Researcher: An exposed tryptophan sits just ahead of the active-site cysteines of our target, thioredoxin from a Lentisphaerota bacterium. How does this helical minibinder meet it?

Target: MASIKEWDVKSFEEATASGVALVDFFAVWCGPCKMMMSVLEEAVAEFDESQVKVGKINIDECRELAVQYGIRTIPTFILFKDGQVADKLIGVQSRKALTNMIAGALE

Starting binder: SNSSEEIRRLAREYQEYVSEEFSRAFRRRGGDSDRLELMYNNFKYYLEEARRYAREGDLELALELVESSYEDFIDFLEKMAQ

A model of the two together, with the target as the first chain:
Amino acid sequence: MASIKEWDVKSFEEATASGVALVDFFAVWCGPCKMMMSVLEEAVAEFDESQVKVGKINIDECRELAVQYGIRTIPTFILFKDGQVADKLIGVQSRKALTNMIAGALE
Amino acid sequence: SNSSEEIRRLAREYQEYVSEEFSRAFRRRGGDSDRLELMYNNFKYYLEEARRYAREGDLELALELVESSYEDFIDFLEKMAQ
């Protein structure tokens, strides 16, 4: 069962370099980000760790990543496939939107 | 009026107050201007999302987004003032 890990720049780069990875860009002050944590946990639980690597990036601690990926609103969910951005969801999302995003990358 | 109209009115009132406070804080410029802008952008985004959810009839989520995004911004301003 896949789990959500907190990444720094190095572990983000390692995790997103290949395969399928989902990244939650967040901040500790962000109310909507807190709302989405349980939703993301539920969505991720439908997948195995071998299918998708899931992590979160604190934009206050990893500002270079927030700049690099143009994060202007949080949470922002970015799906990587084989080292490339494959999909993006901004803001509060349903569990189904997140599971569909992951499933689409696994096809 | 009903709950949808009340949520839109609250969103307007919060937007007016927050935009005034943002302008005031931005003119003072602090070491956290990037964070101030991000928090203001987040507030504006979720107000617009709240209006959309209210139109779609998801009034509980709409209200939650209005209130939580407002609180996030106001809490940040209070911490800046300390």
């Amino acid at each position: 069962m896949a789990s959500i890990k907190e990444w720094d720049v190095k572990s983000f780069e390692e995790a997103t370099a290949s395969g399928v990875a989902l990244v939650d860009f967040f901040a500790v002050w962000c109310g909507p980000c807190k709302m989405m944590m349980s939703v993301l946990e539920e969505a991720v639980a439908e997948f195995d760790e071998s299918q998708v690597k899931v992590g979160k990036i604190n934009i206050d601690e990893c500002r270079e990543l927030a700049v690099q990926y143009g994060i202007r609103t949080i949470p922002t969910f970015i799906l990587f496939k084989d080292g490339q951005v494959a999909d993006k969801l901004i803001g509060v999302q349903s569990r189904k939107a997140l599971t569909n995003m992951i499933a689409g990358a696994l096809e | 009026s009903n709950s949808s109209e009340e949520i839109r009115r609250l969103a307007r009132e919060y937007q007016e107050y927050v935009s005034e406070e943002f302008s005031r804080a931005f003119r003072r410029r602090g070491g956290d201007s990037d964070r101030l802008e991000l928090m203001y952008n987040n507030f504006k985004y979720y107000l617009e999302e709240a209006r959309r959810y209210a139109r779609e009839g998801d009034l509980e989520l709409a209200l939650e987004l209005v209130e939580s995004s407002y609180e996030d911004f106001i809490d940040f301003l209070e911490k800046m003032a300390q």

Modeller: The structures and binding changes here are all computed predictions, not observations. The binder's second helix lies across that tryptophan, Trp29, and the target loop from Arg72 to Ile74, while its third helix reaches target Cys30, Gly31 and Met35.

Researcher: Taking the binder replacements in turn, what does D34T do?

Modeller: Predicted affinity is essentially unchanged. Neither Asp nor Thr at this second-helix position keeps steady contact with the target. The starting design remains the parent.

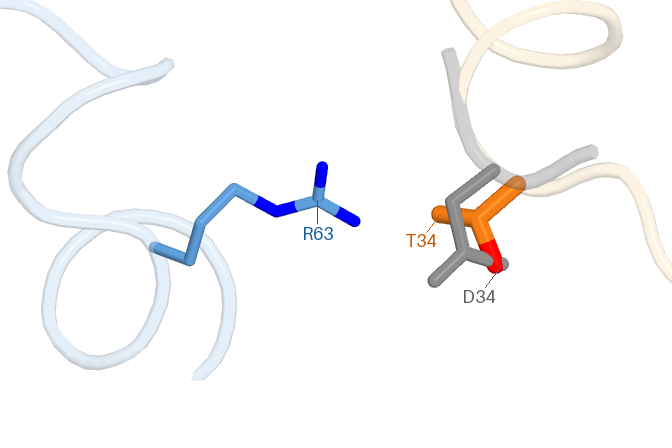
D34T near target Arg63, with the old side chain gray, the new one orange and target residues blue. Throughout, dashed lines are the polar contacts of just the one model drawn; some don't hold up in repeat predictions, and the text doesn't count them.

Researcher: What about Y46R+D72W?

Modeller: The pair is predicted to weaken binding greatly, and the variant has no reliable placement. Binder Tyr46 rests against target Pro32, Ile74, Gly91 and Val92, hydrogen-bonding to the Ile74 backbone. Binder Asp72 bonds to the target's Gly31 backbone. Putting charge on a nonpolar patch or replacing a small acceptor with a bulky ring could each be responsible. Both are dropped.

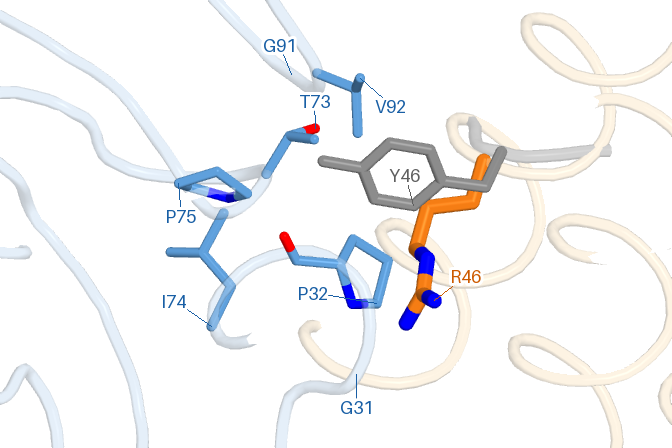
Y46R laid onto the parent's pose, near target Pro32, Ile74, Gly91 and Val92.

Researcher: And M39F?

Modeller: It ranks lower and is set aside. Binder Met39 leans on target Trp29, and with Phe the pose becomes uncertain. A rigid ring may crowd the tryptophan.

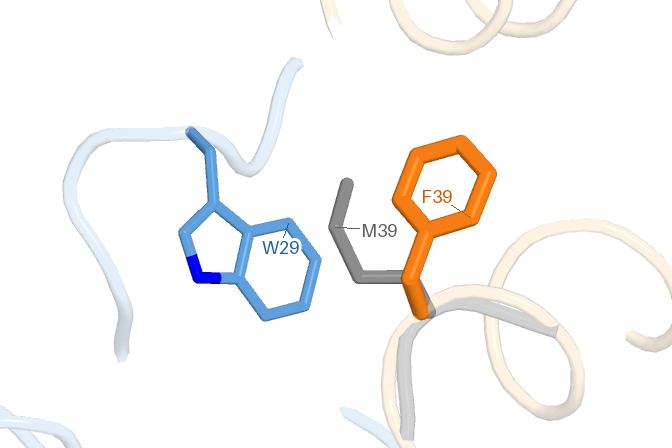
M39F beside target Trp29.

Researcher: How does L38N fare?

Modeller: Predicted affinity decreases sharply, with no dependable pose. Binder Leu38 sits against target Trp29 and Arg72, where a polar amide probably makes a poor substitute for hydrocarbon. Leucine stays.

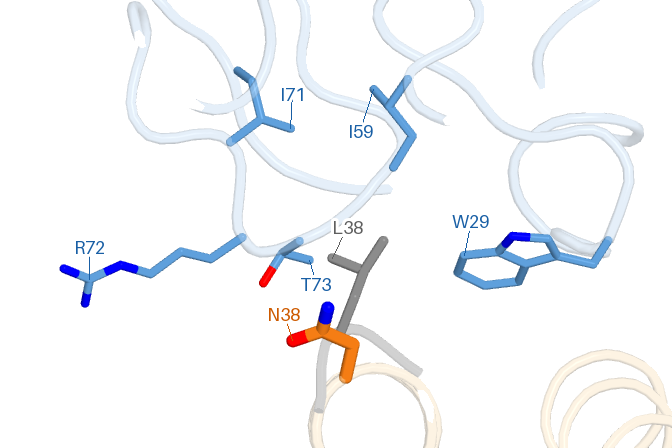
L38N among target Trp29, Ile59, Ile71 and Arg72.

Researcher: What happens with D34W+N42W?

Modeller: The predicted effect is negative, so neither is kept. Binder Asn42 touches target Thr73 and hydrogen-bonds to the Ile74 backbone. Losing that amide is a plausible cause, but the variant's pose is unresolved and Trp34 could contribute.

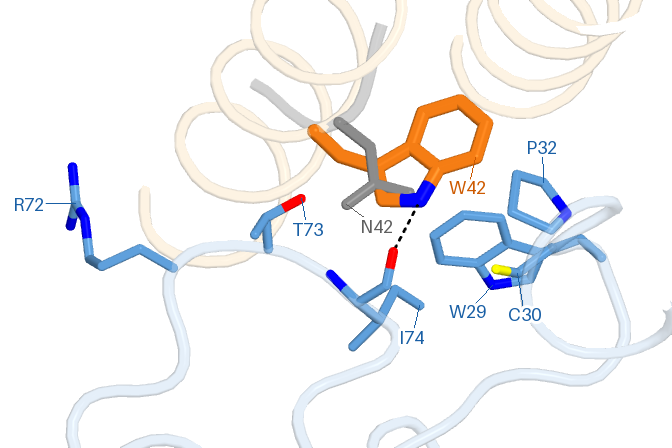
N42W near target Trp29, Thr73 and Ile74.

Researcher: And Y45L+Y53L?

Modeller: This variant ranks lower, lacks a trustworthy pose and is discarded. Binder Tyr45 covers target Thr73, Ile90 and Gly91 and bonds to the Ile90 backbone, while binder Tyr53 only grazes target Val92. Leucine may lack the reach, though the two effects cannot be separated.

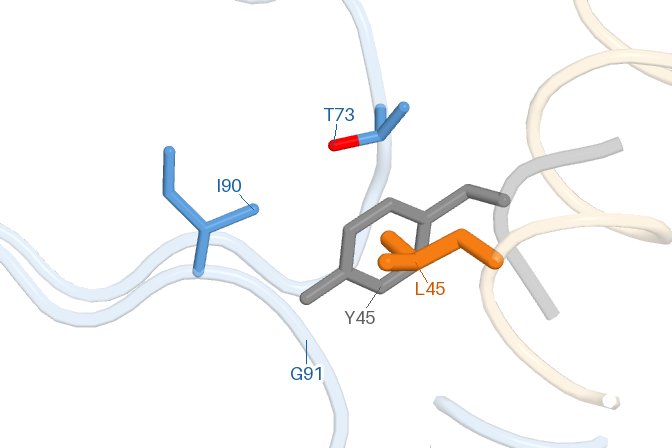
Y45L near target Thr73, Ile90 and Gly91.

Researcher: What does R35Q do?

Modeller: It is predicted to strengthen binding and becomes the parent. Binder Arg35 lies against target Trp29 and forms a salt bridge with target Asp60, whereas Gln only brushes them. The contacts do not explain the gain, though removing positive charge near target Arg63 might help.

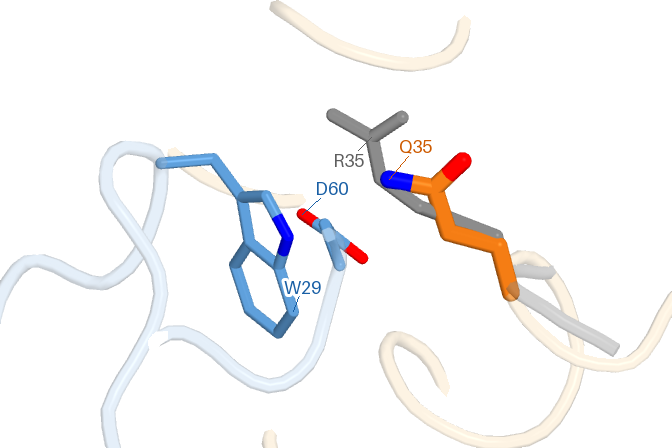
R35Q beside target Trp29 and Asp60.

Researcher: How about L38Y?

Modeller: It is predicted to be very harmful and is dropped. Binder Leu38 now nestles among target Trp29, Ile59 and Arg72. With Tyr no clear pose emerges, suggesting that the ring is hard to accommodate.

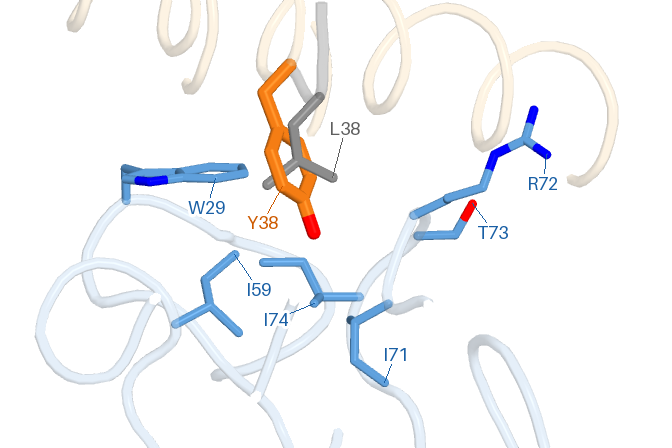
L38Y among target Trp29, Ile59, Ile71 and Arg72.

Researcher: And M39A?

Modeller: Predicted affinity increases, and Ala39 joins the parent. It still touches target Trp29, and its small size may let the helix settle differently. Binder Asp32 gains a salt bridge and Gln35 a hydrogen bond with target Arg63, although binder Arg29 also nears that like charge. Binder Tyr46 loses touch with target Gly91 and Val92, as does binder Glu64 with target Met35.

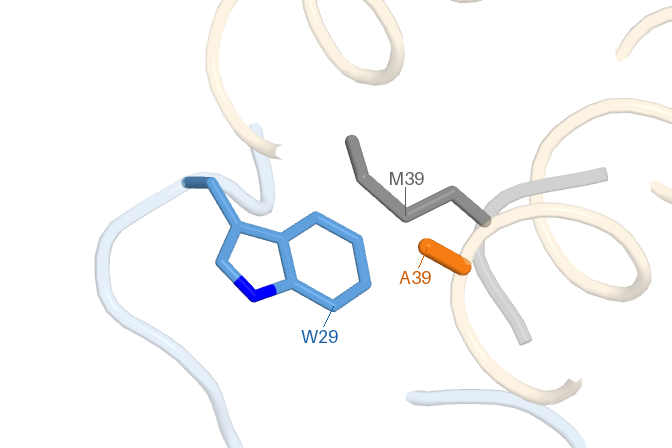
M39A beside target Trp29.

Researcher: What comes of L38Y+F76H?

Modeller: The pair is predicted to be harmless but no better, so the parent stands. Binder Tyr38 keeps most of leucine's neighbours, loses target Ile74 and hydrogen-bonds to the target's Ile71 backbone. Binder His76, in the third helix, touches target Trp29 as Phe did. Binder Asp32 and Gln35 lose their bonds to target Arg63, so gains and losses may cancel.

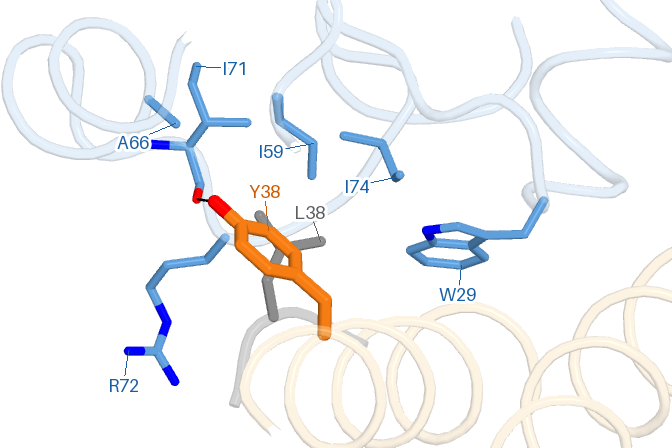
L38Y near target Trp29, Ile59, Ile71 and Ile74.

Researcher: And L38I?

Modeller: This ranks higher and is carried forward. Binder Ile38 gives up target Trp29 but keeps Ile59, Ile71, Arg72 and Ile74. Binder Gln35 and Asn41 gain hydrogen bonds to the backbones of target Ile59 and Arg72, respectively. The branched shape may seat the helix better against these loops.

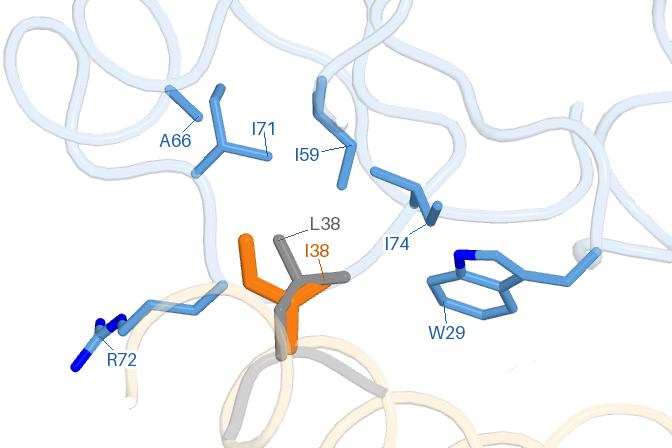
L38I among target Ile59, Ile71, Arg72 and Ile74.

Researcher: What about I38Y+E64A?

Modeller: The predicted effect is strongly negative, and both are dropped. Binder Tyr38 bonds to the target's Ile71 backbone but loses Ile74. Binder Ala64 touches target Met35, where Glu had no steady contact. The pose shifts, and the binder's Asp32 salt bridge and Gln35 backbone bond disappear, which may outweigh the new contacts.

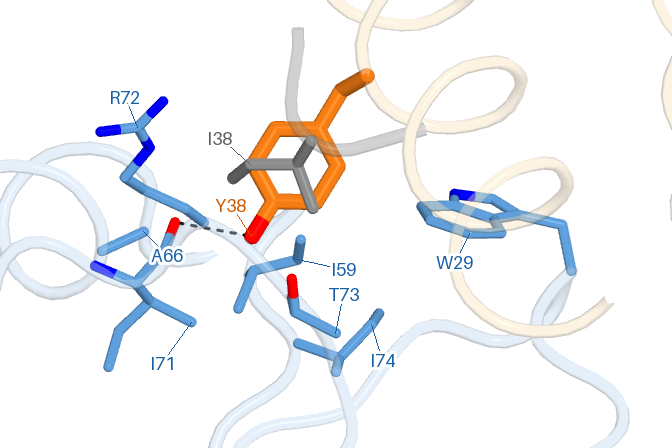
I38Y near target Trp29, Ile59, Ile71 and Arg72.

Researcher: Does D58N matter?

Modeller: Predicted binding holds level, and the parent stays. This binder loop position makes no lasting target contact as either acid or amide.

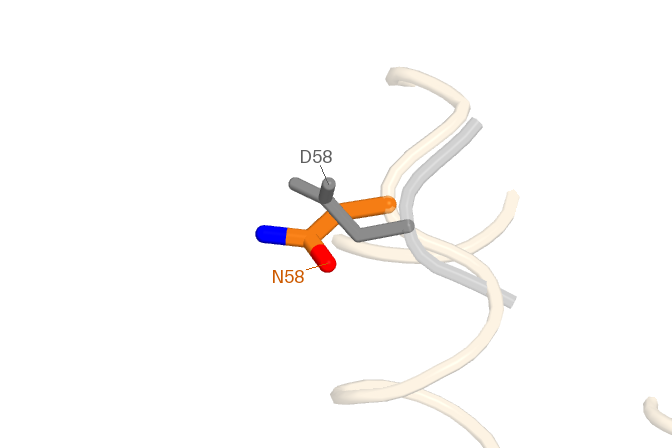
D58N, with no target residue close enough to draw.

Researcher: And S4G?

Modeller: It ranks about the same and is not adopted. Both Ser and Gly sit away from the target, in the binder's first helix.

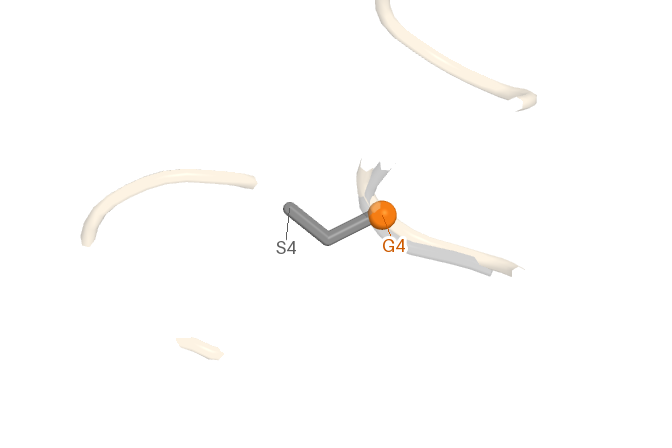
S4G, with no target residue within drawing range.

Researcher: How does D34E+Q35E fare?

Modeller: It is predicted to weaken binding, so neither is retained. Binder Glu34 presses on target Val67, which Asp only skims. Binder Glu35 loses glutamine's bond to the target's Ile59 backbone and brings negative charge beside target Asp60. Repulsion is a likely cause, though the pairing leaves that unproven.

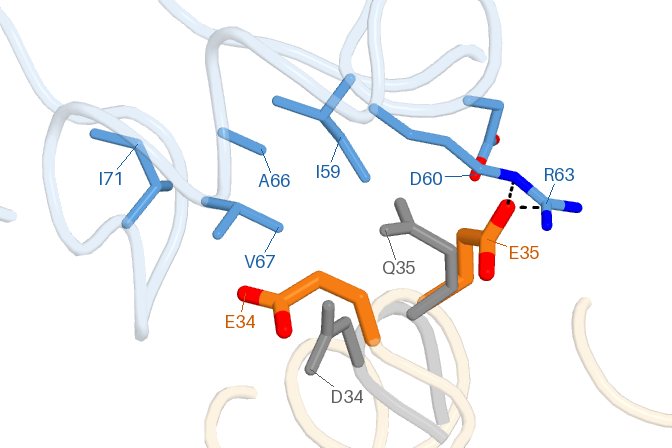
D34E+Q35E near target Ile59, Asp60, Arg63 and Val67.

Researcher: What does I38Y do alone?

Modeller: Predicted affinity decreases steeply, and isoleucine stays. Binder Tyr38 gains target Trp29 and the Ile71 backbone bond but loses Arg72 and Ile74, and the binder's Asp32 and Gln35 bonds vanish again. The new hydrogen bond apparently cannot repay the lost fit.

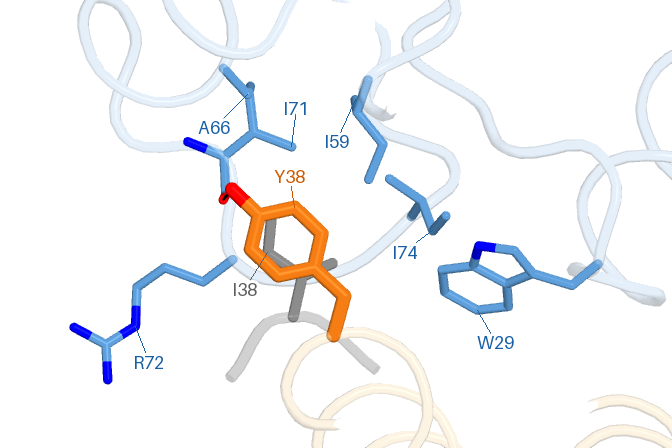
I38Y among target Trp29, Ile59, Ile71 and Ile74.

Researcher: And F76H alone?

Modeller: It is predicted to be harmful and is left out. Binder His76 keeps phenylalanine's contact with target Trp29 and adds a hydrogen bond to it. Partly burying a polar ring may be costly, but the contacts do not explain why it was tolerated alongside L38Y.

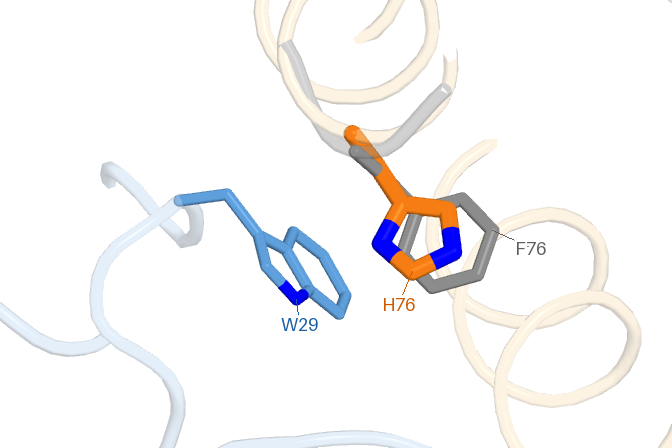
F76H beside target Trp29.

Researcher: What about R29L+I38Y?

Modeller: It ranks far lower, with no credible pose, and is discarded. Replacing binder Arg29 removes a like charge near target Arg63, but any benefit fails to offset what is probably the cost of Tyr38.

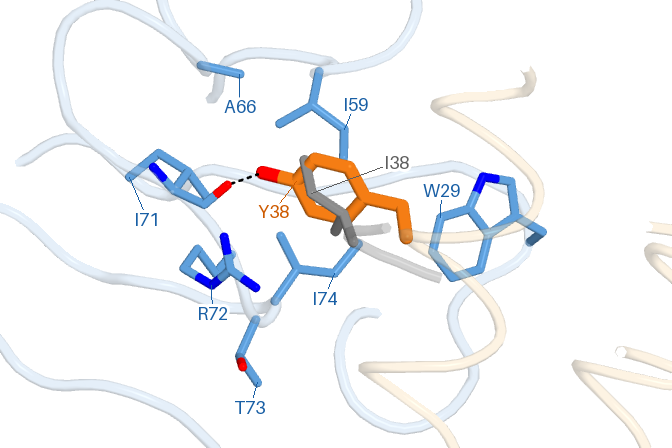
I38Y near target Ile59, Ile71, Arg72 and Ile74.

Researcher: And Y45M+F76V?

Modeller: The pair is predicted to be helpful and is kept. Binder Tyr45 touches only target Thr73 in this parent, while flexible Met also reaches Ile90. Binder Val76 keeps contact with target Trp29 using a smaller nonpolar group. Binder Asp34 takes over the salt bridge to target Arg63 from Asp32, and Gln35 loses its backbone bond. Neither replacement can take sole credit.

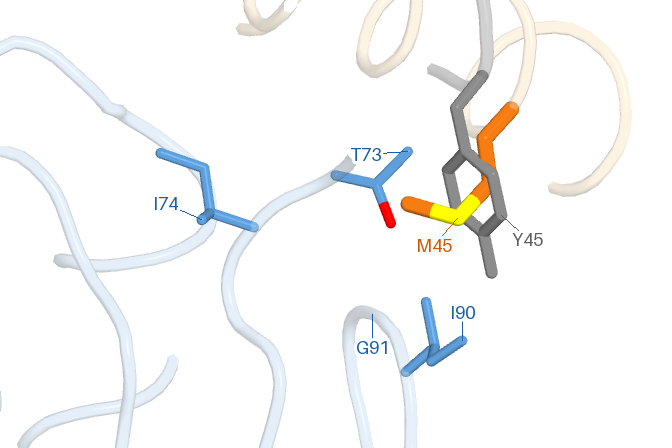
Y45M near target Thr73, Ile74, Ile90 and Gly91.

Researcher: Which design is best overall?

Modeller: That variant, carrying R35Q+L38I+M39A+Y45M+F76V. Its predicted binding is far stronger than the starting design's, and its interface is modelled with confidence.

Final binder: SNSSEEIRRLAREYQEYVSEEFSRAFRRRGGDSDQLEIAYNNFKMYLEEARRYAREGDLELALELVESSYEDFIDVLEKMAQ

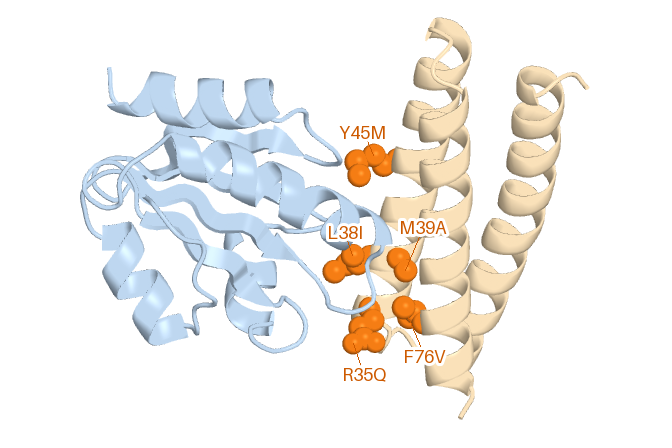
The final complex, with the target pale blue, the binder pale orange and side chains that differ from the start as orange spheres.

Researcher: What does this target want from a binder?

Modeller: The predictions favor compact nonpolar side chains around target Trp29: Ile at binder position 38, Ala at 39 and, with less certainty, Val at 76. Binder Met45, supported only together with Val76, reaches target Ile90, while binder Tyr46 covers target Pro32, Gly91 and Val92.

They also favor keeping the bonds to the target's exposed backbone, from binder Asn41 to Arg72, Asn42 and Tyr46 to Ile74, and Asp72 to Gly31, although none is isolated by a single replacement. At the edge, neutral binder Gln35 suits target Asp60, and binder Asp34 and Glu37 pair with target Arg63 and Arg72.

They argue against Asn and usually Tyr at binder position 38, Phe at 39, His alone at 76, and probably an acid at 35 or a bulky ring at 42.